Mutations of a minibinder against a Sneathiella thioesterase

The edge of a β-strand presents backbone groups that need hydrogen-bond partners once water is displaced, while the side chains around them may be oily, polar or charged. A binder had to accommodate such a mixture at this site on a thioesterase from Sneathiella, where a strand lay beside a helix and neighbouring loops. All structures and effects on binding described here came from computation, and none was measured.

Target sequence: MSGYMESYRGQVLMRECDLLGHMNIQYYGARISLAMCNMFHVIGLDPDDLKNGKRGLAVVHQDSRYVAELHAGDIIHMESAVVGSSERTVTIDHRLYNSVDDGLVFSSRMTSAYMDLESRKAIPLSDAIRHKVAELKIDGEDAA

Starting sequence of the 85-residue minibinder: GVIYVKLFKNDDGNYVVQLVYYDDDGDVVFTMTNEFPGNSDTPEELILGELRQVASMFGIELDENLDWSYDEELDQLRVIAPVLN

Predicted structure:
């Protein structure tokens, strides 16, 4: 029980690859964005607040490491875990794997601020998010 | 606003791209550190890719004429990218 959960699964498309068959680095970011949106839902971002333009989570810091290449047709999956929080932020670790051999291909640790979208200021986490984060959070050392 | 980017090679021979996005008040909006294997795209292509990704992320428009420089003391390629909107 590592606290990581599958946040995305898919495949590498031919149109995402160069002439040598390697996935272009820019498409790794698209997978993070999908996984991140899933994790925002998992940690309790209220969909009504988001739809009404009142509250959101905005990435303020990102550390990533590109480890291995991907090729057209590769099956991939992302695992994500909550690894930290503050009064106003949540830190989520995302790891992209080649699903055939479970090899790590990319990792990204992202810190997002809870935002009042009307004032565009970071605000304290809602009670719902704070409680869900506390339930899901794992030690950063275990996440490494 | 303005975005500052720097790129250098670390001890493992990997390219590291670091980016800071400042708003019009001079406050930091976003920071990023990405590490790429040494057989990646050229340094210029890596920086441009990160700028395009951040521009898309924040819905901002960047000046096509970027201010490139090289810091010989630190062995770093640098860019200053003004935000147009």
């Amino acid at each position: 029980m590592s606290g990581y959960m599958e946040s995305y699964r898919g495949q590498v498309l031919m149109r995402e690859c160069d002439l040598l068959g390697h996935m272009n680095i820019q498409y790794y970011g698209a997978r993070i964005s999908l996984a991140m949106c899933n994790m925002f839902h998992v940690i309790g971002l209220d969909p009504d607040d988001l739809k009404n333009g009142k509250r959101g989570l905005a990435v303020v810091h990102q550390d990533s490491r590109y480890v291995a290449e991907l090729h057209a047709g590769d099956i991939i999956h992302m695992e994500s875990a909550v690894v930290g929080s503050s009064e106003r932020t949540v830190t989520i670790d995302h790891r992209l794997y080649n699903s055939v051999d479970d090899g790590l291909v990319f990792s990204s640790r992202m810190t997002s601020a809870y935002m009042d979208l009307e004032s565009r200021k970071a605000i304290p986490l809602s009670d719902a998010i704070r409680h869900k984060v506390a339930e899901l959070k794992i030690d950063g050392e275990d996440a490494a | 606003g303005v975005i500052y980017v720097k790129l250098f090679k670390n001890d493992d021979g990997n390219y590291v791209v670091q980016l800071v996005y400042y708003d019009d008040d001079g406050d930091v909006v976003f920071t990023m550190t990405n590490e790429f294997p040494g057989n990646s795209d050229t340094p210029e292509e890596l920086i441009l890719g990160e700028l395009r990704q951040v521009a898309s992320m924040f819905g901002i428009e960047l000046d096509e004429n970027l201010d490139w420089s090289y810091d010989e003391e630190l062995d770093q390629l640098r860019v200053i990218a003004p935000v147009l909107n």

In the starting model, the binder's third strand paired with the target strand, with T31, T33 and E35 making backbone hydrogen bonds to target V60, Q62, S64 and Y66. At one end, binder F30 rested against target residues V59 to Q62. At the other, binder F36 contacted target I25 and Y66. Each mutant was built on and compared with the baseline, meaning the best design up to that point, and all mutated positions belonged to the binder.

(1) The mutant with F to S at position 30 and F to V at position 36 came out behind in the prediction. Serine hydrogen-bonded to the backbone of target V59 and still touched V60, but gave up the ring's contacts with H61 and Q62. Valine reached target Y66 but no longer I25. Reduced nonpolar contact was a plausible cause, although the loss could not be assigned to either mutation alone.

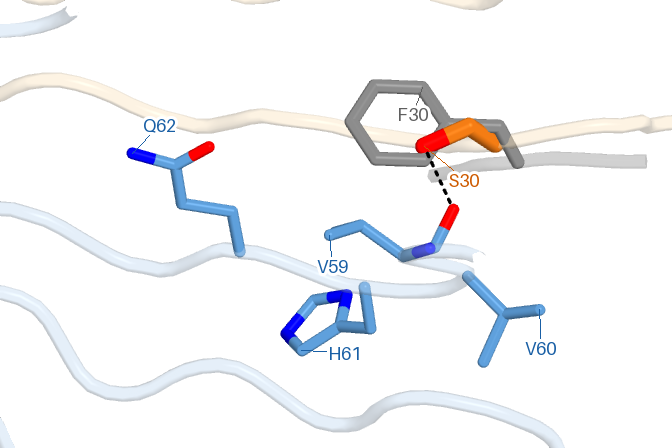
F to S at position 30, with the old side chain in gray, the new one in orange and target V59, V60, H61 and Q62 in blue. Only one of the repeated predictions is pictured each time, with dashes for its possible hydrogen bonds; the text follows the consensus of the predictions, so the two can differ.

(2) With V to K at position 29 and F to K at position 30, the modelled interaction got weaker. Position 29 had only grazed target V59 and V60, and as lysine it grazed V60 alone. At position 30, the ring's close fit gave way to marginal contact with target V59, V60 and Q62. Flexible, charged side chains probably suited this pair of target valines poorly.

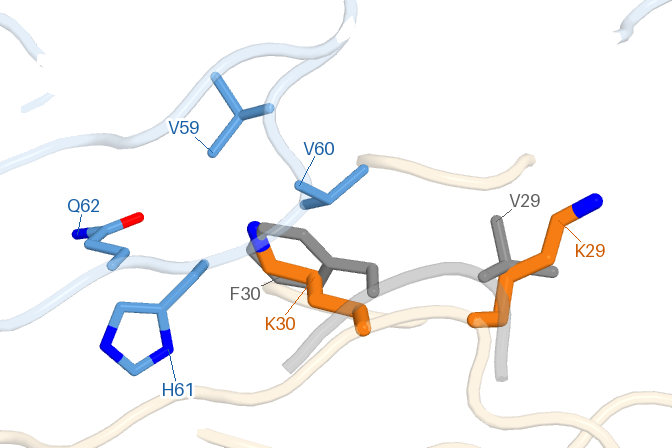
V to K at position 29 and F to K at position 30, beside target V59 to Q62.

(3) Combining T to F at position 31 with N to I at position 34 made the design less likely to bind, by the model. Position 31 kept its backbone pairing but exchanged a hydrogen bond to target H61 for packing. Position 34 made the same exchange at target S64 while staying against Y66. The result suggested that added hydrophobic bulk was a poor substitute for polar contact at one or both positions.

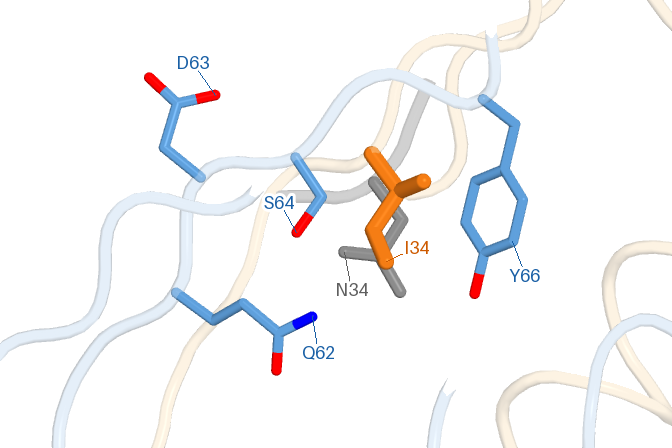
N to I at position 34, with target Q62, D63, S64 and Y66.

(4) Changing F to Y at position 30 left the prediction about level. Tyrosine still lay against target V59, V60 and Q62, and it added a hydrogen bond to Q62 while losing contact with H61. The gain and loss may have offset each other, and the baseline kept its phenylalanine.

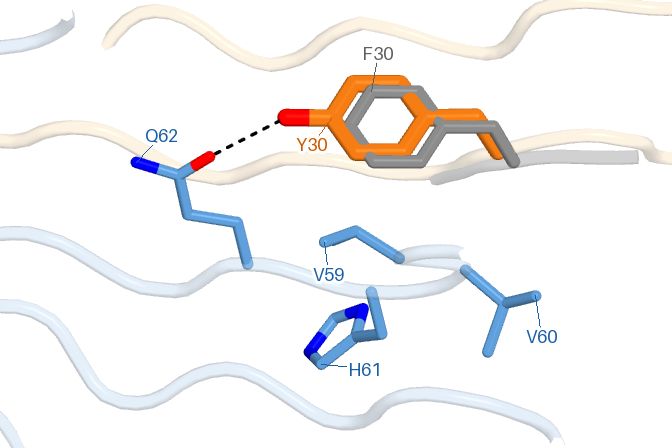
F to Y at position 30, alongside target V59, V60, H61 and Q62.

(5) The mutant carrying V to I at position 29 was about as likely to bind as the baseline, by the model. Despite its extra carbon, isoleucine only skimmed target V59 and V60, as valine had. A hydrogen bond appeared elsewhere, between binder S40 and target E69, without evident benefit. The starting design remained the baseline.

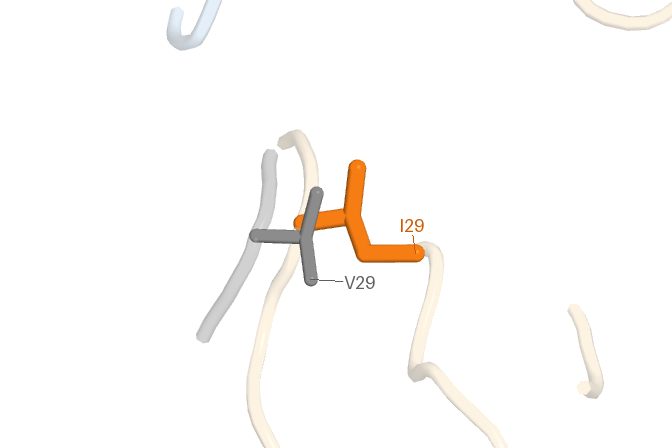
V to I at position 29, with no target residue near enough to be drawn.

(6) Together, F to K at position 36 and P to A at position 37 put the mutant far behind in the prediction. The phenylalanine had contacted target I25 and Y66, and the proline had also leaned on Y66. The mutant could not be placed reliably on the target, so its new contacts were unknown. A charge at this hydrophobic patch, the loss of proline's rigidity, or both could have been responsible.

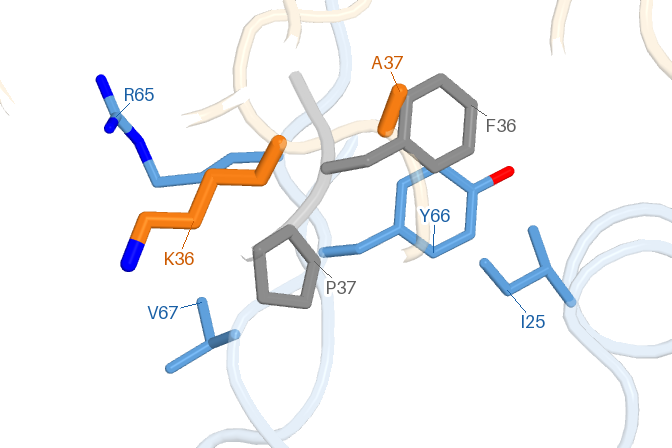
F to K at position 36 and P to A at position 37, overlaid on the baseline's pose beside target I25, R65, Y66 and V67.

(7) After a change of E to S at position 50, the modelled interaction got much stronger. The glutamate, in the binder's first helix, had made no consistent target contact, and serine only brushed target I25, so direct contact explained little. Elsewhere, binder G38 gained a backbone hydrogen bond with target Y66, and binder S40 gained hydrogen bonds to target E69, including one involving backbone. Binder N34 lost its bond to target S64. Removing a larger, charged side chain may have let the binder's loop settle against the target. This mutant became the baseline.

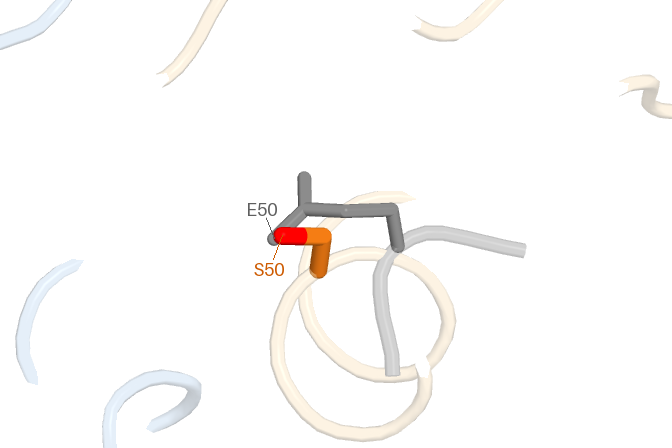
E to S at position 50, with no target residue close enough to appear.

(8) Mutation of S to D at position 56 produced no clear change in predicted binding. Aspartate hydrogen-bonded to target Q26 from a helix position that had lacked a steady partner. However, the salt bridge between binder E35 and target R65 disappeared, as did the backbone bonds from binder G38 and S40 to target Y66 and E69. These losses may have cancelled the gain, and the mutation was not kept.

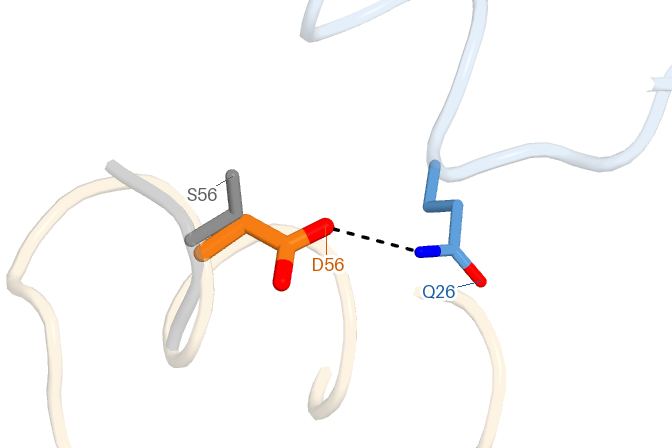
S to D at position 56, with target Q26.

(9) On its own, F to R at position 36 made the design less likely to bind, by the model. Arginine stayed against target Y66 but lost I25. In the adjoining binder loop, P37 no longer rested on target Y66, and the backbone bonds of G38 and S40 were lost. This single mutation suggested that the phenylalanine both covered a hydrophobic patch and helped position the loop, consistent with the earlier mutants that replaced it.

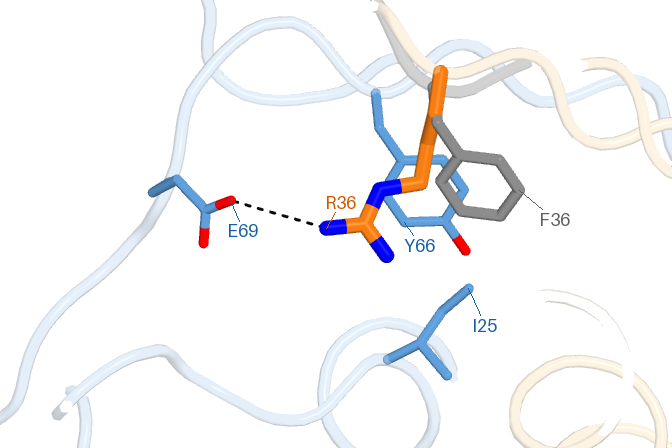
F to R at position 36, near target I25, Y66 and E69.

(10) The mutant with P to E at position 37 and N to M at position 39 came out ahead in the prediction. Where proline had rested on target Y66, glutamate made a backbone hydrogen bond with it and a salt bridge with target R65. Unlike proline, glutamate carries a backbone NH and a negative charge. Methionine fitted against target Y28, Y66 and E69, whereas asparagine had only grazed I25, Y66 and E69, and its pliable nonpolar chain plausibly suited the tyrosine rings. The two contributions were not separated, and both mutations entered the baseline.

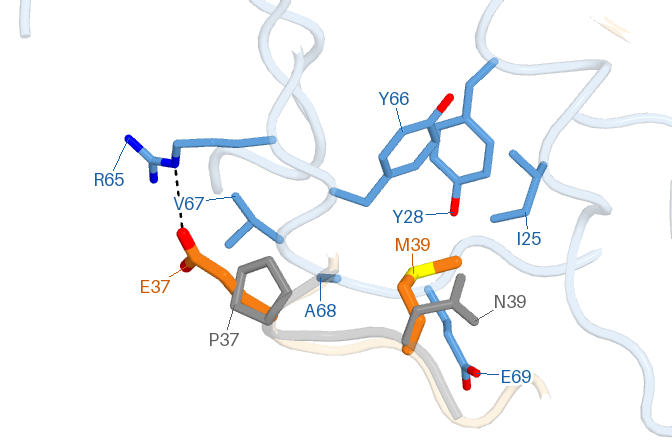
P to E at position 37 and N to M at position 39, with target I25, Y28 and R65 to E69.

(11) With F to T at position 30, the modelled interaction stayed about as strong. Threonine replaced the ring's broad contact with packing against target V60 and hydrogen bonds to the backbone of V59 and V60. Binder D41 also gained contact with target I25, while binder Q53 lost target Q26. An aromatic ring thus appeared dispensable here, at least in this design, but the baseline was left unchanged.

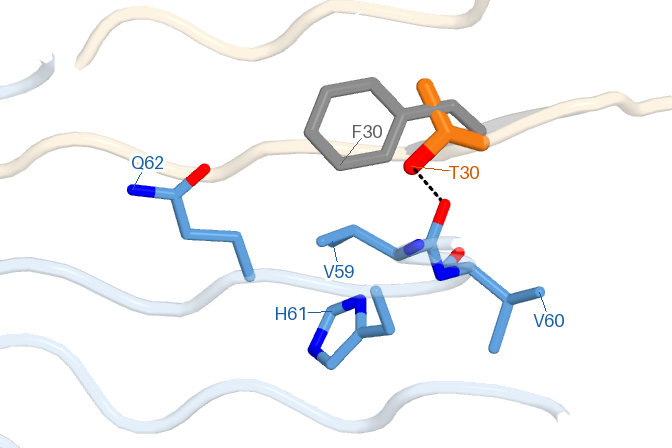
F to T at position 30, next to target V59, V60, H61 and Q62.

(12) Pairing M to R at position 39 with S to P at position 50 weakened the modelled interaction. Arginine hydrogen-bonded to target Y28 and the backbone of M23 and still touched E69, but no longer packed against either tyrosine. Proline sat more closely on target I25, while binder L46 and Q53 lost their contacts with target I25 and Q26, respectively. Poorer coverage of the rings or distortion of the helix by proline could each have contributed.

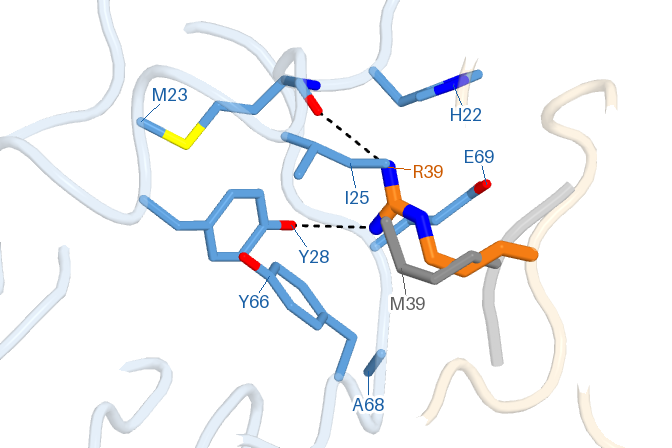
M to R at position 39, among target residues including M23, Y28, Y66 and E69.

(13) The change of Q to H at position 53 came out about even in the prediction. Glutamine had lain against Q26 and G29 of the target helix. Histidine kept the G29 contact and traded the other for a hydrogen bond to target Q62, an apparently neutral exchange that was not carried forward.

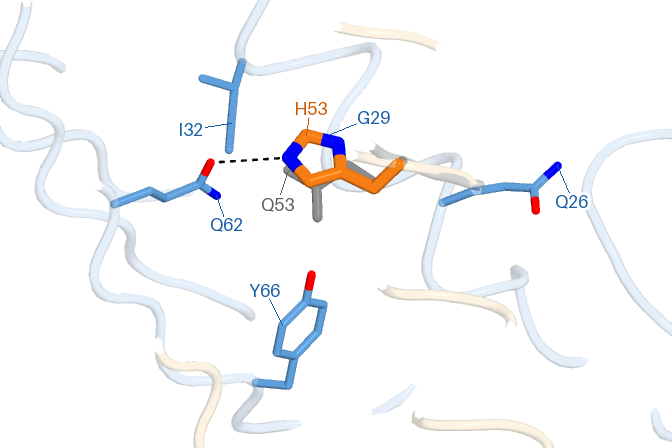
Q to H at position 53, with target Q26, G29, I32, Q62 and Y66.

(14) A mutant with E to Q at position 35 and E to D at position 37 was neither clearly more nor less likely to bind, by the model. Both positions kept their backbone hydrogen bonds. The shorter aspartate lost the salt bridge to target R65, while glutamine came to rest against that arginine. Either the bridge contributed little or the new contact compensated for it. The baseline retained both glutamates.

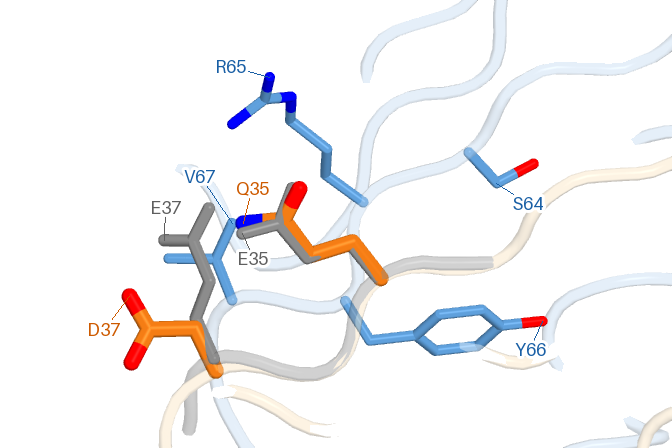
E to Q at position 35 and E to D at position 37, along target S64 to V67.

(15) Changing Q to M at position 53 left the modelled interaction essentially unchanged. Methionine preserved the contacts with target Q26 and G29 and also reached I25. That pairing of nonpolar side chains looked favourable, so the contacts did not explain the lack of gain. Glutamine stayed in the baseline.

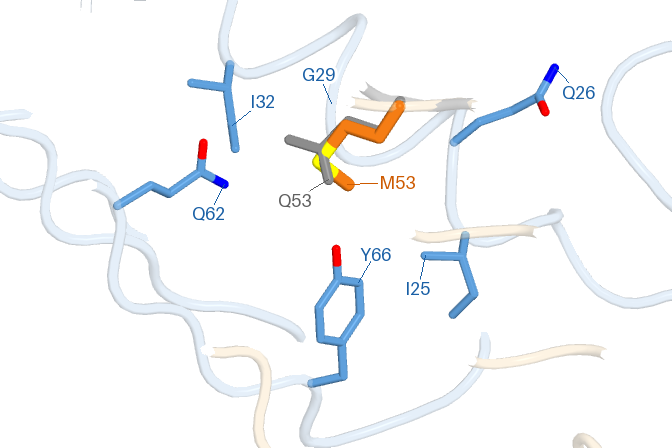
Q to M at position 53, with target I25, Q26, G29, I32, Q62 and Y66.

(16) With S to T at position 40 and R to K at position 52, the mutant came out roughly level in the prediction. Threonine kept serine's hydrogen bonds to target E69, added packing against it and hydrogen-bonded to target H22. Lysine contacted target Q26 as arginine had. Both mutations largely preserved the existing chemistry, and neither was adopted.

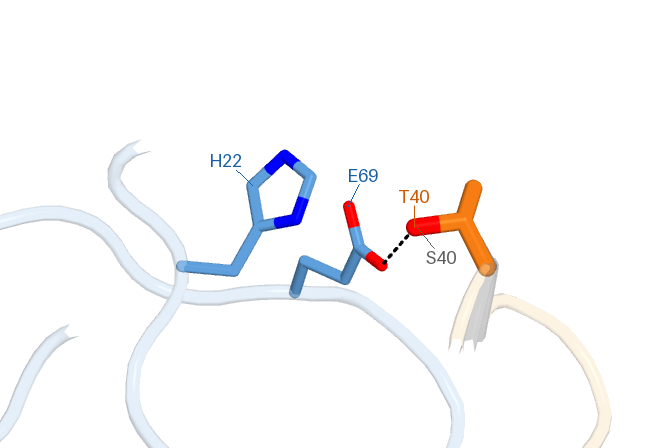
S to T at position 40, with target H22 and E69.

The best design overall was mutant 10, which carried E to S at position 50, P to E at position 37 and N to M at position 39. It came out far ahead of the starting design in the prediction, and its interface was modelled with confidence.

Final sequence: GVIYVKLFKNDDGNYVVQLVYYDDDGDVVFTMTNEFEGMSDTPEELILGSLRQVASMFGIELDENLDWSYDEELDQLRVIAPVLN

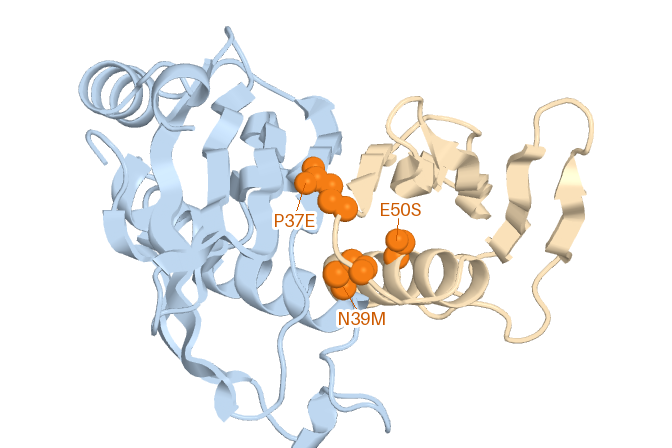
The whole final complex, with the target in pale blue, the binder in pale orange and side chains that differ from the start as orange spheres.

Overall, the predictions favored a binder that paired its backbone with the target strand through positions 31, 33 and 35, then continued those hydrogen bonds through loop positions 37, 38 and 40 to target Y66, V67 and E69. The clearest side-chain preference was for phenylalanine at binder position 36, spanning target I25 and Y66. Glutamate at 37, facing target R65, and methionine at 39, against target Y28 and Y66, were favored as a pair, although the salt bridge did not appear essential. In the binder helix, small, neutral serine at 50 was strongly preferred to glutamate despite making little contact.

Binder position 30 accepted phenylalanine, tyrosine or threonine, position 40 serine or threonine, and position 53 glutamine, histidine or methionine, so extra contacts alone did not ensure a predicted gain. The predictions argued against arginine at 36 and, on the less direct evidence of double mutants, against valine or lysine there. They also disfavored paired lysines at 29 and 30, hydrophobic replacement of both polar residues at 31 and 34, and arginine at 39 combined with proline at 50.